# Substitutions in a nanobody against the quinol monooxygenase YgiN

The target, YgiN from Bacteroidota: MVQVIVFYSVLPIFESPYTTLFSKVRENVLKEDGCIQYELFVSPFNPLRFCLVEKWVSQTALDAHLTTNHMADYFAQSRDFFTDKPIIEIKDIVNERYL

The starting nanobody: QVQLQESGGGLVAAGGSLRLSCAASGNISSIYIMGWYRQAPGKERELVASINDDGDTNYADSVKGRFTISRDNAKNTVYLAMASLKPEDTAVYYCAAIIVDYDSSGRRAYFKGRYWGQGTQVTVSS

Predicted structure:
């Protein structure tokens, strides 16, 4: 399993356009084979600071996700929305348990 | 700026072969994924094949066994070897790359962008 965590901030003028875009893209992402989790959180201390939490069954599923048409559209539409480059952390999950 | 340059398209008879090339140039840090998309008239663009920086590949079902993607990391170049071509393979073929910058730990990547080439026409005559 692969966990992805993405951190980014959105320019104030693009807050609403971004949330709208993300909501539409998420509908398609949740239909992808191998998508376990795709959830967006906002900081309670900064309404423009986001954390995207993803989980995929495999690296192959993550790579397939990044090459979909809806992700191409997302990358194109959101290109200028961010204050800086999004930070992406990718972690291989070796062991997992729930309490 | 990052630029992607396709070459190798053209007209070929059904059953024939072509080899597409795409070289990335400019301010390139790390290319995570390179791949090929195609778009036929009146159809949505579709992924044909992709290859990540570890050499892992994905193929559309319609091209499995006929097309082979490979990359030369030293040249920042991706190739698509196309064999047993069919009229339904007729399309404009686009190269694409996802480019990142890694931090000093190698555990974080800064998304630089997703880049497209201009496209090259492949026409397969019956």
């Amino acid at each position: 399993m692969v966990q992805v965590i993405v951190f980014y901030s959105v320019l104030p003028i693009f807050e609403s356009p971004y949330t709208t875009l993300f909501s539409k893209v998420r509908e398609n992402v949740l239909k992808e084979d191998g998508c376990i989790q795709y959830e967006l959180f906002v900081s309670p201390f900064n309404p423009l600071r986001f954390c995207l939490v993803e989980k995929w069954v495999s690296q192959t599923a993550l790579d397939a996700h990044l090459t979909t048409n809806h992700m191409a559209d997302y990358f194109a539409q959101s290109r200028d929305f961010f204050t800086d480059k999004p930070i992406i952390e990718i972690k291989d999950i070796v062991n997992e348990r729930y309490l | 700026q990052v630029q992607l340059q396709e070459s190798g398209g053209g007209l070929v008879a059904a059953g024939g072969s072509l080899r597409l090339s795409c070289a990335a140039s400019g301010n390139i840090s790390s290319i995570y994924i390179m791949g090929w998309y195609r778009q036929a008239p009146g159809k949505e663009r579709e992924l044909v094949a992709s290859i990540n920086d570890d050499g892992d590949t994905n193929y559309a079902d319609s091209v499995k066994g006929r097309f082979t993607i490979s990359r030369d990391n030293a040249k920042n170049t991706v190739y698509l070897a196309m064999a047993s071509l069919k009229p339904e393979d007729t399309a404009v073929y686009y190269c694409a790359a996802i480019i990142v910058d890694y931090d000093s730990s190698g555990r974080r990547a800064y998304f630089k962008g997703r880049y497209w080439g201009q496209g090259t026409q492949v026409t397969v005559s019956s």

Residues are numbered sequentially along each chain, not by an antibody scheme. All structures and binding outcomes here are computational predictions, and none comes from an assay.

The site had two parts. On the target's helical stretch from Q59 to F75, Q59 and D63 offered hydrogen bonds, while L66, T67, A72 and F75 offered packing surface. Beside it, target K85 and P86 led into a strand, I87 to I90. The nanobody met the helices with all three CDR loops and its framework, while CDR3 also hydrogen-bonded to the backbone of P86 and I88.

Each trial was built on and compared with the incumbent, the best design so far. Substituted residues always belong to the nanobody.

## Trial 1: S50G and Y110Q

S50 in CDR2 grazed target T67, and Y110 in CDR3 packed against target K85 and I87. Predicted binding was weaker with the pair. G50 made no steady contact, and although Q110 kept both partners, nanobody D101 lost its salt bridge to K85. Either substitution could have been responsible.

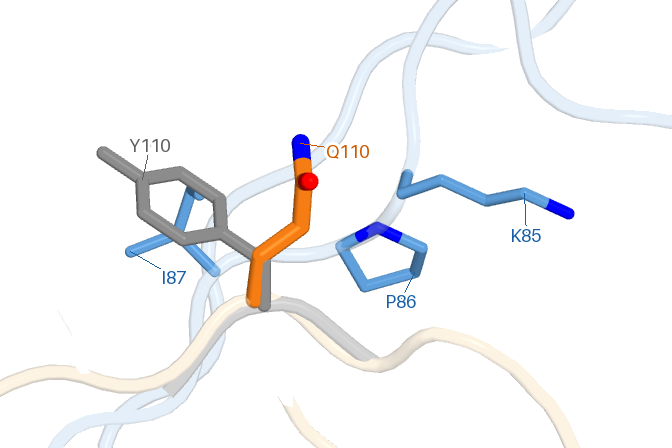
Y110Q near target K85, P86 and I87, with the old side chain gray, the new one orange and target residues blue. Only one of the repeated predictions is pictured each time, with dashes for its possible hydrogen bonds; the text follows the consensus of the predictions, so the two can differ.

## Trial 2: S50E and R108G

Alongside the change at S50, glycine replaced CDR3's R108, which lay against target I87 and E89 and formed a salt bridge with the latter. Predicted affinity fell. E50 hydrogen-bonded to target T67 and the A64 backbone, but G108 only brushed the strand. Contacts shifted elsewhere too, including losses at framework Y37 and R45, suggesting a disturbed fit.

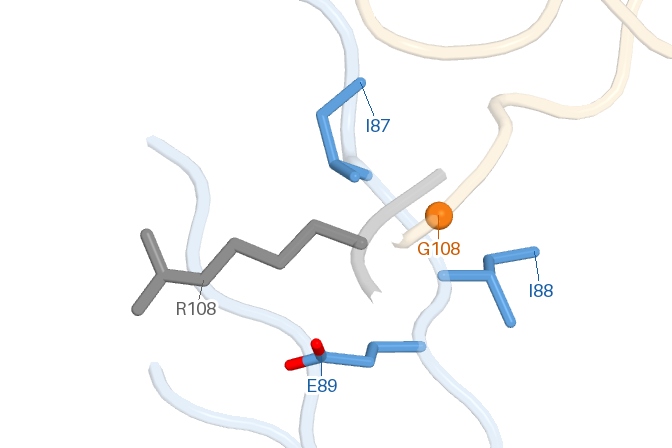
R108G beside target I87, I88 and E89.

## Trial 3: S50E and Y110F

Glutamate again replaced S50 near target T67, while Y110, resting on target K85 and I87, lost its hydroxyl. The combination was computed to be highly unfavorable. No reliable bound structure emerged, so contacts could not explain why.

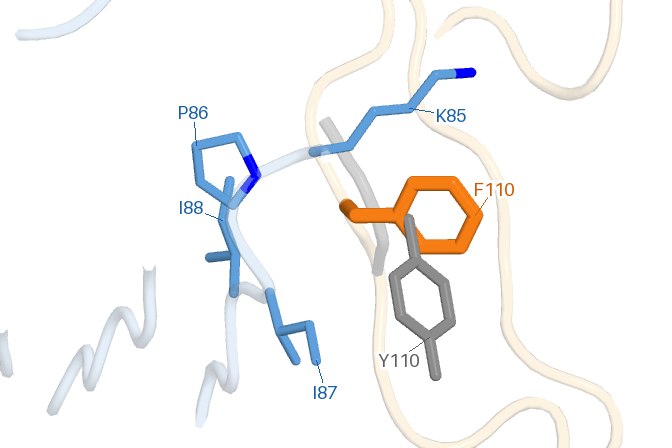
Y110F with target K85 through I88.

## Trial 4: N52D

N52 in CDR2 hydrogen-bonded to target D63. With aspartate there, predicted binding was essentially unchanged, and the incumbent stayed. D52 packed against D63 despite their like charges, so the hydrogen bond appeared dispensable when the side chain kept its shape.

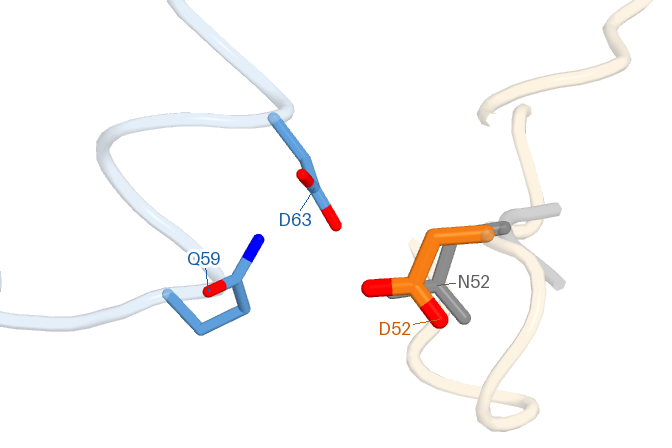
N52D near target Q59 and D63.

## Trial 5: N52Y and A109L

Larger side chains replaced N52, the partner of target D63, and CDR3's A109, whose backbone paired with that of target I88. Predicted affinity fell sharply, and the complex could not be modelled with confidence. Crowding at either position is a possible cause.

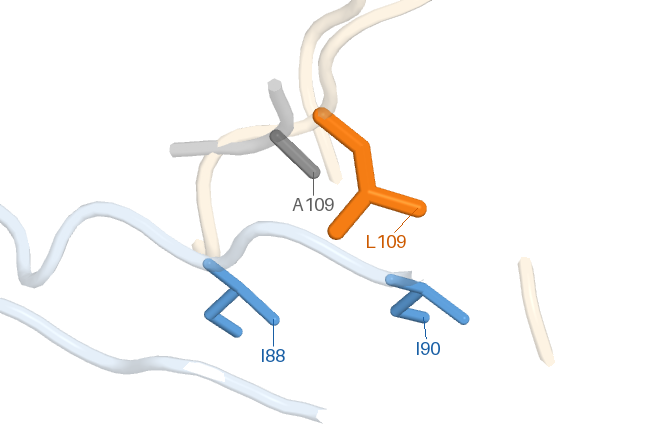
A109L laid onto the earlier design's pose, beside target I88 and I90.

## Trial 6: I33R and R108Y

I33 in CDR1 packed against target D63, L66 and T67, while R108 bridged to target E89. Predicted binding was far weaker, with no dependable pose. A long, charged arginine may have suited the snug position at 33 poorly, but its effect was not isolated.

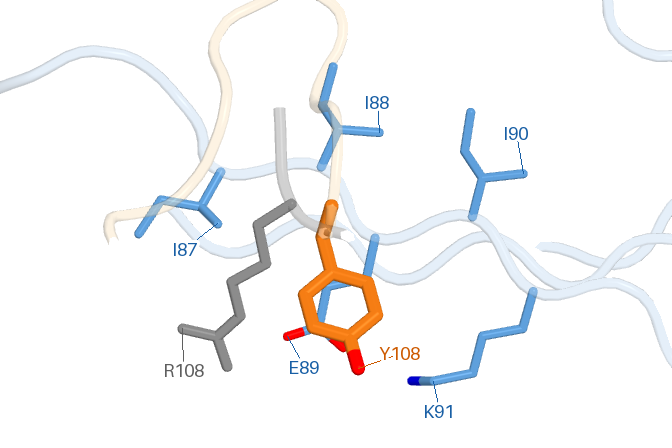
R108Y laid onto the earlier design's pose, with target I87 through K91.

## Trial 7: N52S

Serine shortened the side chain that hydrogen-bonded to target D63. This was computed to be unfavorable. S52 scarcely reached D63, and nanobody D54 now lay close to that like charge. Given the tolerance of aspartate, filling this space probably mattered more than the hydrogen bond.

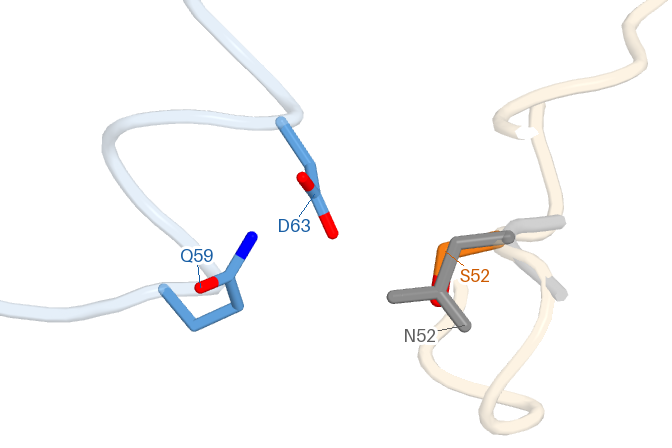
N52S near target Q59 and D63.

## Trial 8: Y110D

Aspartate replaced the ring lying on target K85 and I87. Predicted affinity dropped. D110 made only glancing contacts and no salt bridge with the lysine, suggesting that an opposite charge could not make up for lost packing.

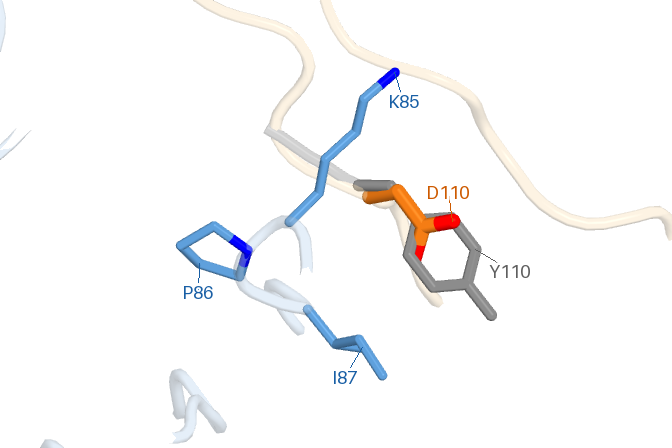
Y110D beside target K85, P86 and I87.

## Trial 9: Y110R and K112V

Y110 packed on target K85 and I87, whereas K112, also in CDR3, only skimmed K85. Predicted binding was stronger, and this design became the incumbent. R110 retained both packing contacts and V112 made a backbone hydrogen bond to K85, although nanobody D101 lost its salt bridge. Arginine's long stem may have stood in for the ring, and valine removed a positive charge near K85, but their contributions could not be separated.

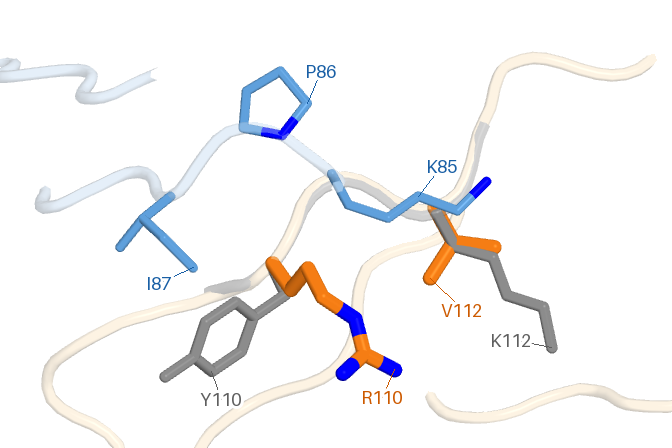
Y110R and K112V with target K85, P86 and I87.

## Trial 10: Y32V and N58S

Y32 in CDR1 hydrogen-bonded to target Q59 and D63 and packed against L66. N58 in CDR2 lightly touched target T60, D63 and A64. Predicted affinity fell steeply. Neither replacement held a steady contact, and the tyrosine, with more to lose, was the likelier cause.

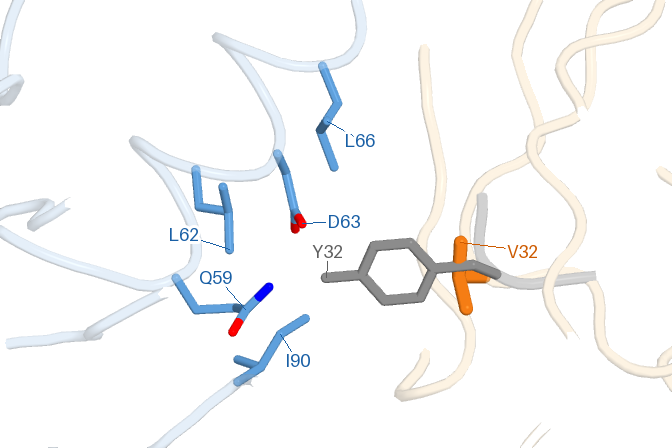
Y32V among target Q59, L62, D63, L66 and I90.

## Trial 11: Y32E and N58Q

The same positions, Y32 against the target helix and N58 at its edge, received glutamate and glutamine. The pair was computed to be strongly unfavorable and yielded no trustworthy pose. Removing the ring and placing an acid near target D63 may both have hurt.

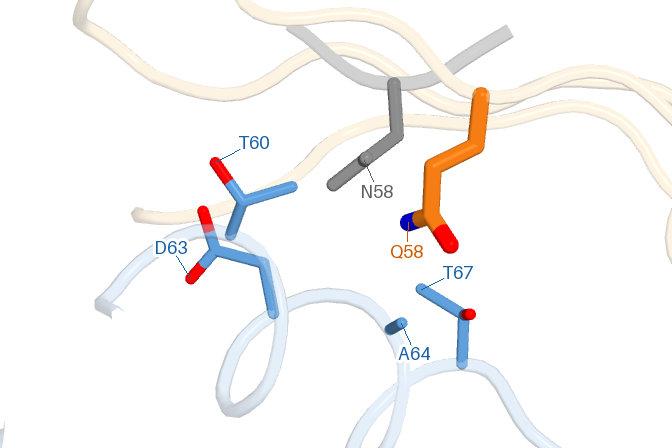
N58Q near target T60, D63, A64 and T67.

## Trial 12: I33L and N58Y

Leucine replaced I33, which touched target D63, L66 and T67, and tyrosine replaced the peripheral N58. Predicted binding weakened. L33 kept only D63, while Y58 found no steady partner, so reduced helix packing was a plausible reason.

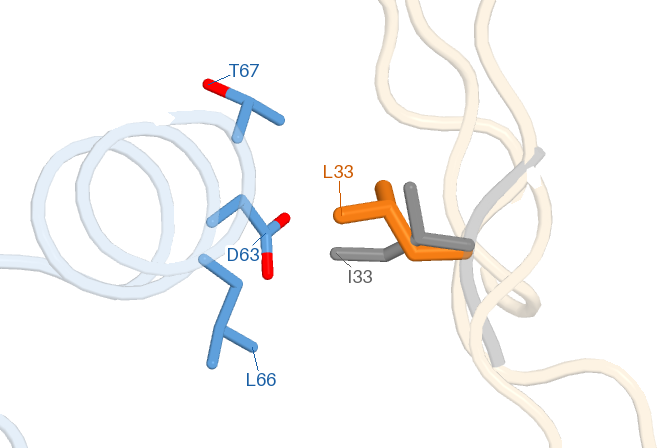
I33L against target D63, L66 and T67.

## Trial 13: F111L and V112P

In CDR3, F111 packed against target F75, P86 and I88, and its backbone bonded to P86. V112 made the backbone bond to target K85. Predicted affinity declined. L111 kept its hydrogen bond but lost packing on P86, and P112 made no lasting contact. Nanobody D101 regained its salt bridge while R108 lost its own. The smaller leucine, or proline's rigidity and missing amide hydrogen, may have loosened the loop's fit.

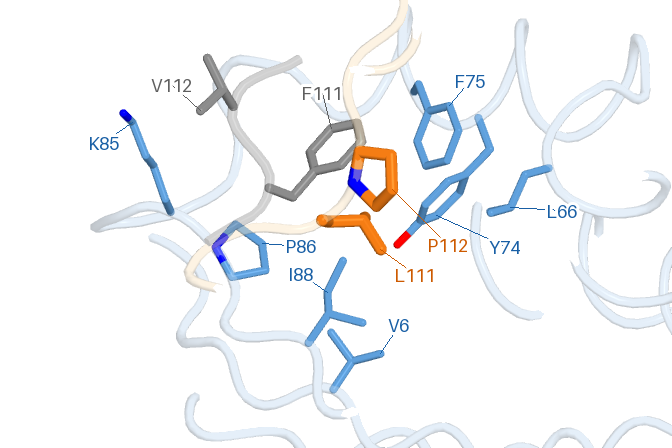
F111L and V112P with target V6, L66, Y74, F75, K85, P86 and I88.

## Trial 14: R114M

R114 in CDR3 lay against target A72 and F75. With methionine, predicted binding was much stronger, and the variant became the incumbent. M114 kept both contacts, probably suiting these nonpolar partners better than a charged group had. Framework R45 also gained a hydrogen bond to target N69 and a salt bridge to D73, and nanobody D56 no longer sat close to target D63.

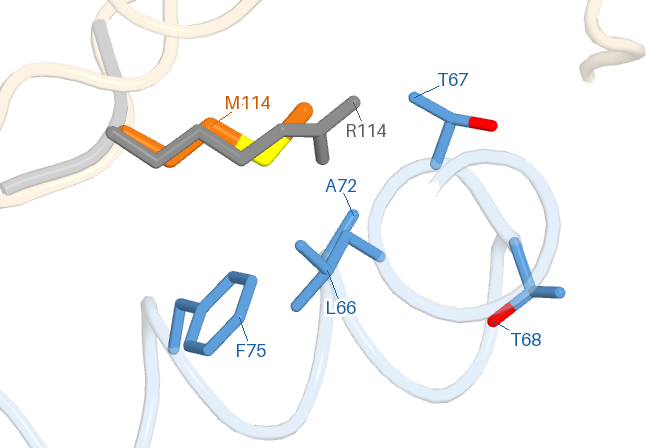
R114M with target L66, T67, T68, A72 and F75.

## Trial 15: I33L and R108T

I33 packed on the target helix, and R108 held the salt bridge to target E89. Predicted affinity stayed about level, so the incumbent remained. L33 kept target D63 and T67, while T108 barely met the strand. Neither the salt bridge nor I33's contact with L66 seemed essential in this background.

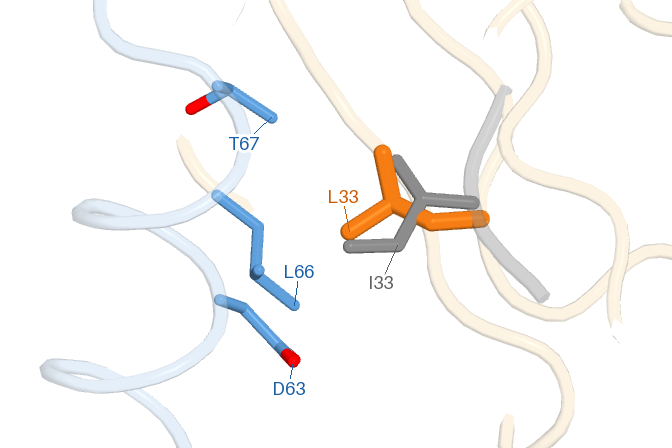
I33L beside target D63, L66 and T67.

## Trial 16: Y32D

Aspartate alone replaced the tyrosine that engaged target Q59, D63 and L66. The substitution was computed to be unfavorable. D32 merely grazed L66, apparently too short to reproduce the ring's contacts, and nanobody R110 lost its packing on target K85.

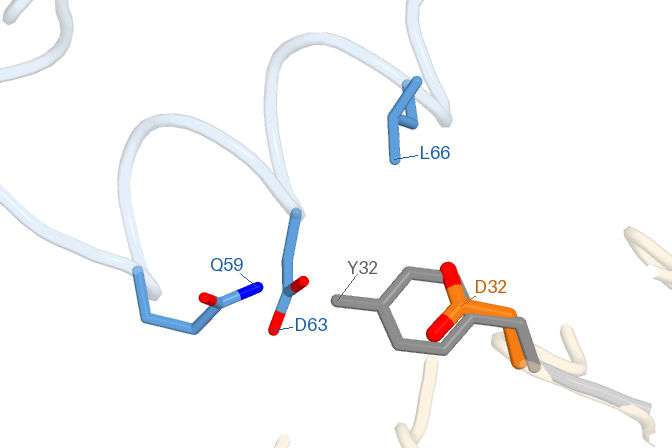
Y32D near target Q59, D63 and L66.

## Trial 17: N58D

N58 had only marginal contact with target T60, D63 and A64. Predicted binding hardly changed, and the substitution was not kept. D58 just brushed A64, consistent with a position that contributed little.

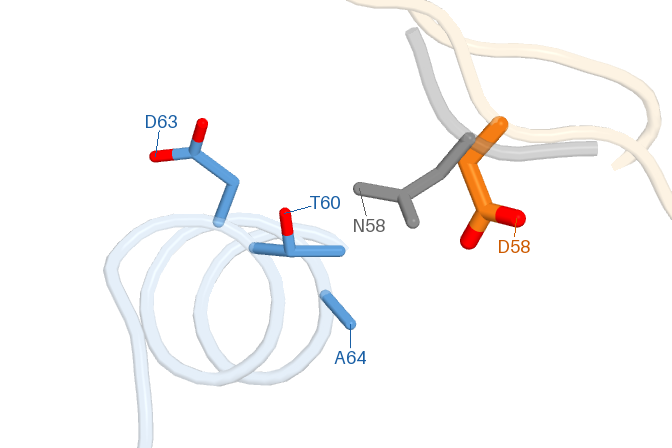
N58D near target T60, D63 and A64.

## Trial 18: Y32G

Glycine removed the side chain bonded to target Q59 and D63 and packed against L66. Predicted affinity fell. G32 held no steady contact, and since no charge was introduced, losing the tyrosine itself was the likely cost.

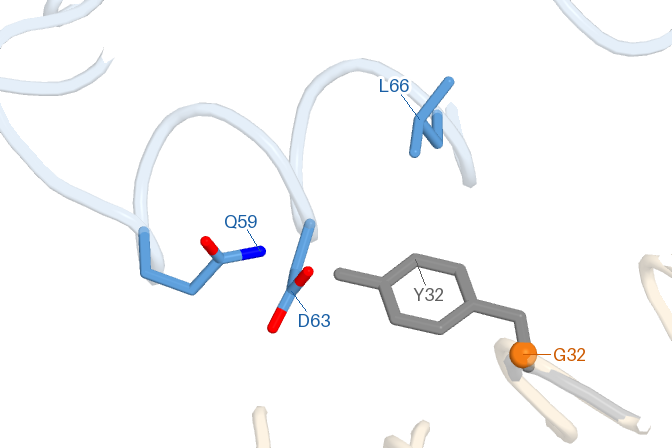
Y32G with target Q59, D63 and L66.

## The resulting design

The best design carried Y110R, K112V and R114M. Its interface was modelled with confidence, and its predicted binding was far stronger than the starting nanobody's.

Its sequence: QVQLQESGGGLVAAGGSLRLSCAASGNISSIYIMGWYRQAPGKERELVASINDDGDTNYADSVKGRFTISRDNAKNTVYLAMASLKPEDTAVYYCAAIIVDYDSSGRRARFVGMYWGQGTQVTVSS

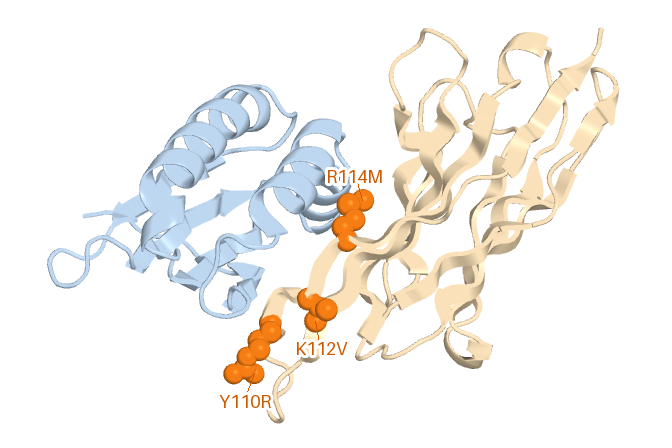
The final complex, with the target pale blue, the nanobody pale orange and side chains that differ from the start as orange spheres.

## What this target wants from a binder

Along the helices, the predictions favor tyrosine at nanobody position 32, reaching target Q59, D63 and L66, an aliphatic residue at 33, and an asparagine-sized residue at 52. The clearest gain came from nonpolar methionine at 114, against target A72 and F75. Framework Y37 and L47 on target T67, and R45 at N69 and D73, also carried the interface but were never varied.

Along the strand, the favored design kept backbone bonds from nanobody A109 and F111, phenylalanine packing at 111, and arginine at 110 paired with valine at 112. The salt bridges from nanobody D101 and R108 appeared expendable.

The predictions argue against small or acidic residues at 32, serine at 52, aspartate at 110 and a return to arginine at 114. Glutamate at 50, arginine at 33, leucine at 109 and proline at 112 also warrant caution, though each was tried only alongside another substitution.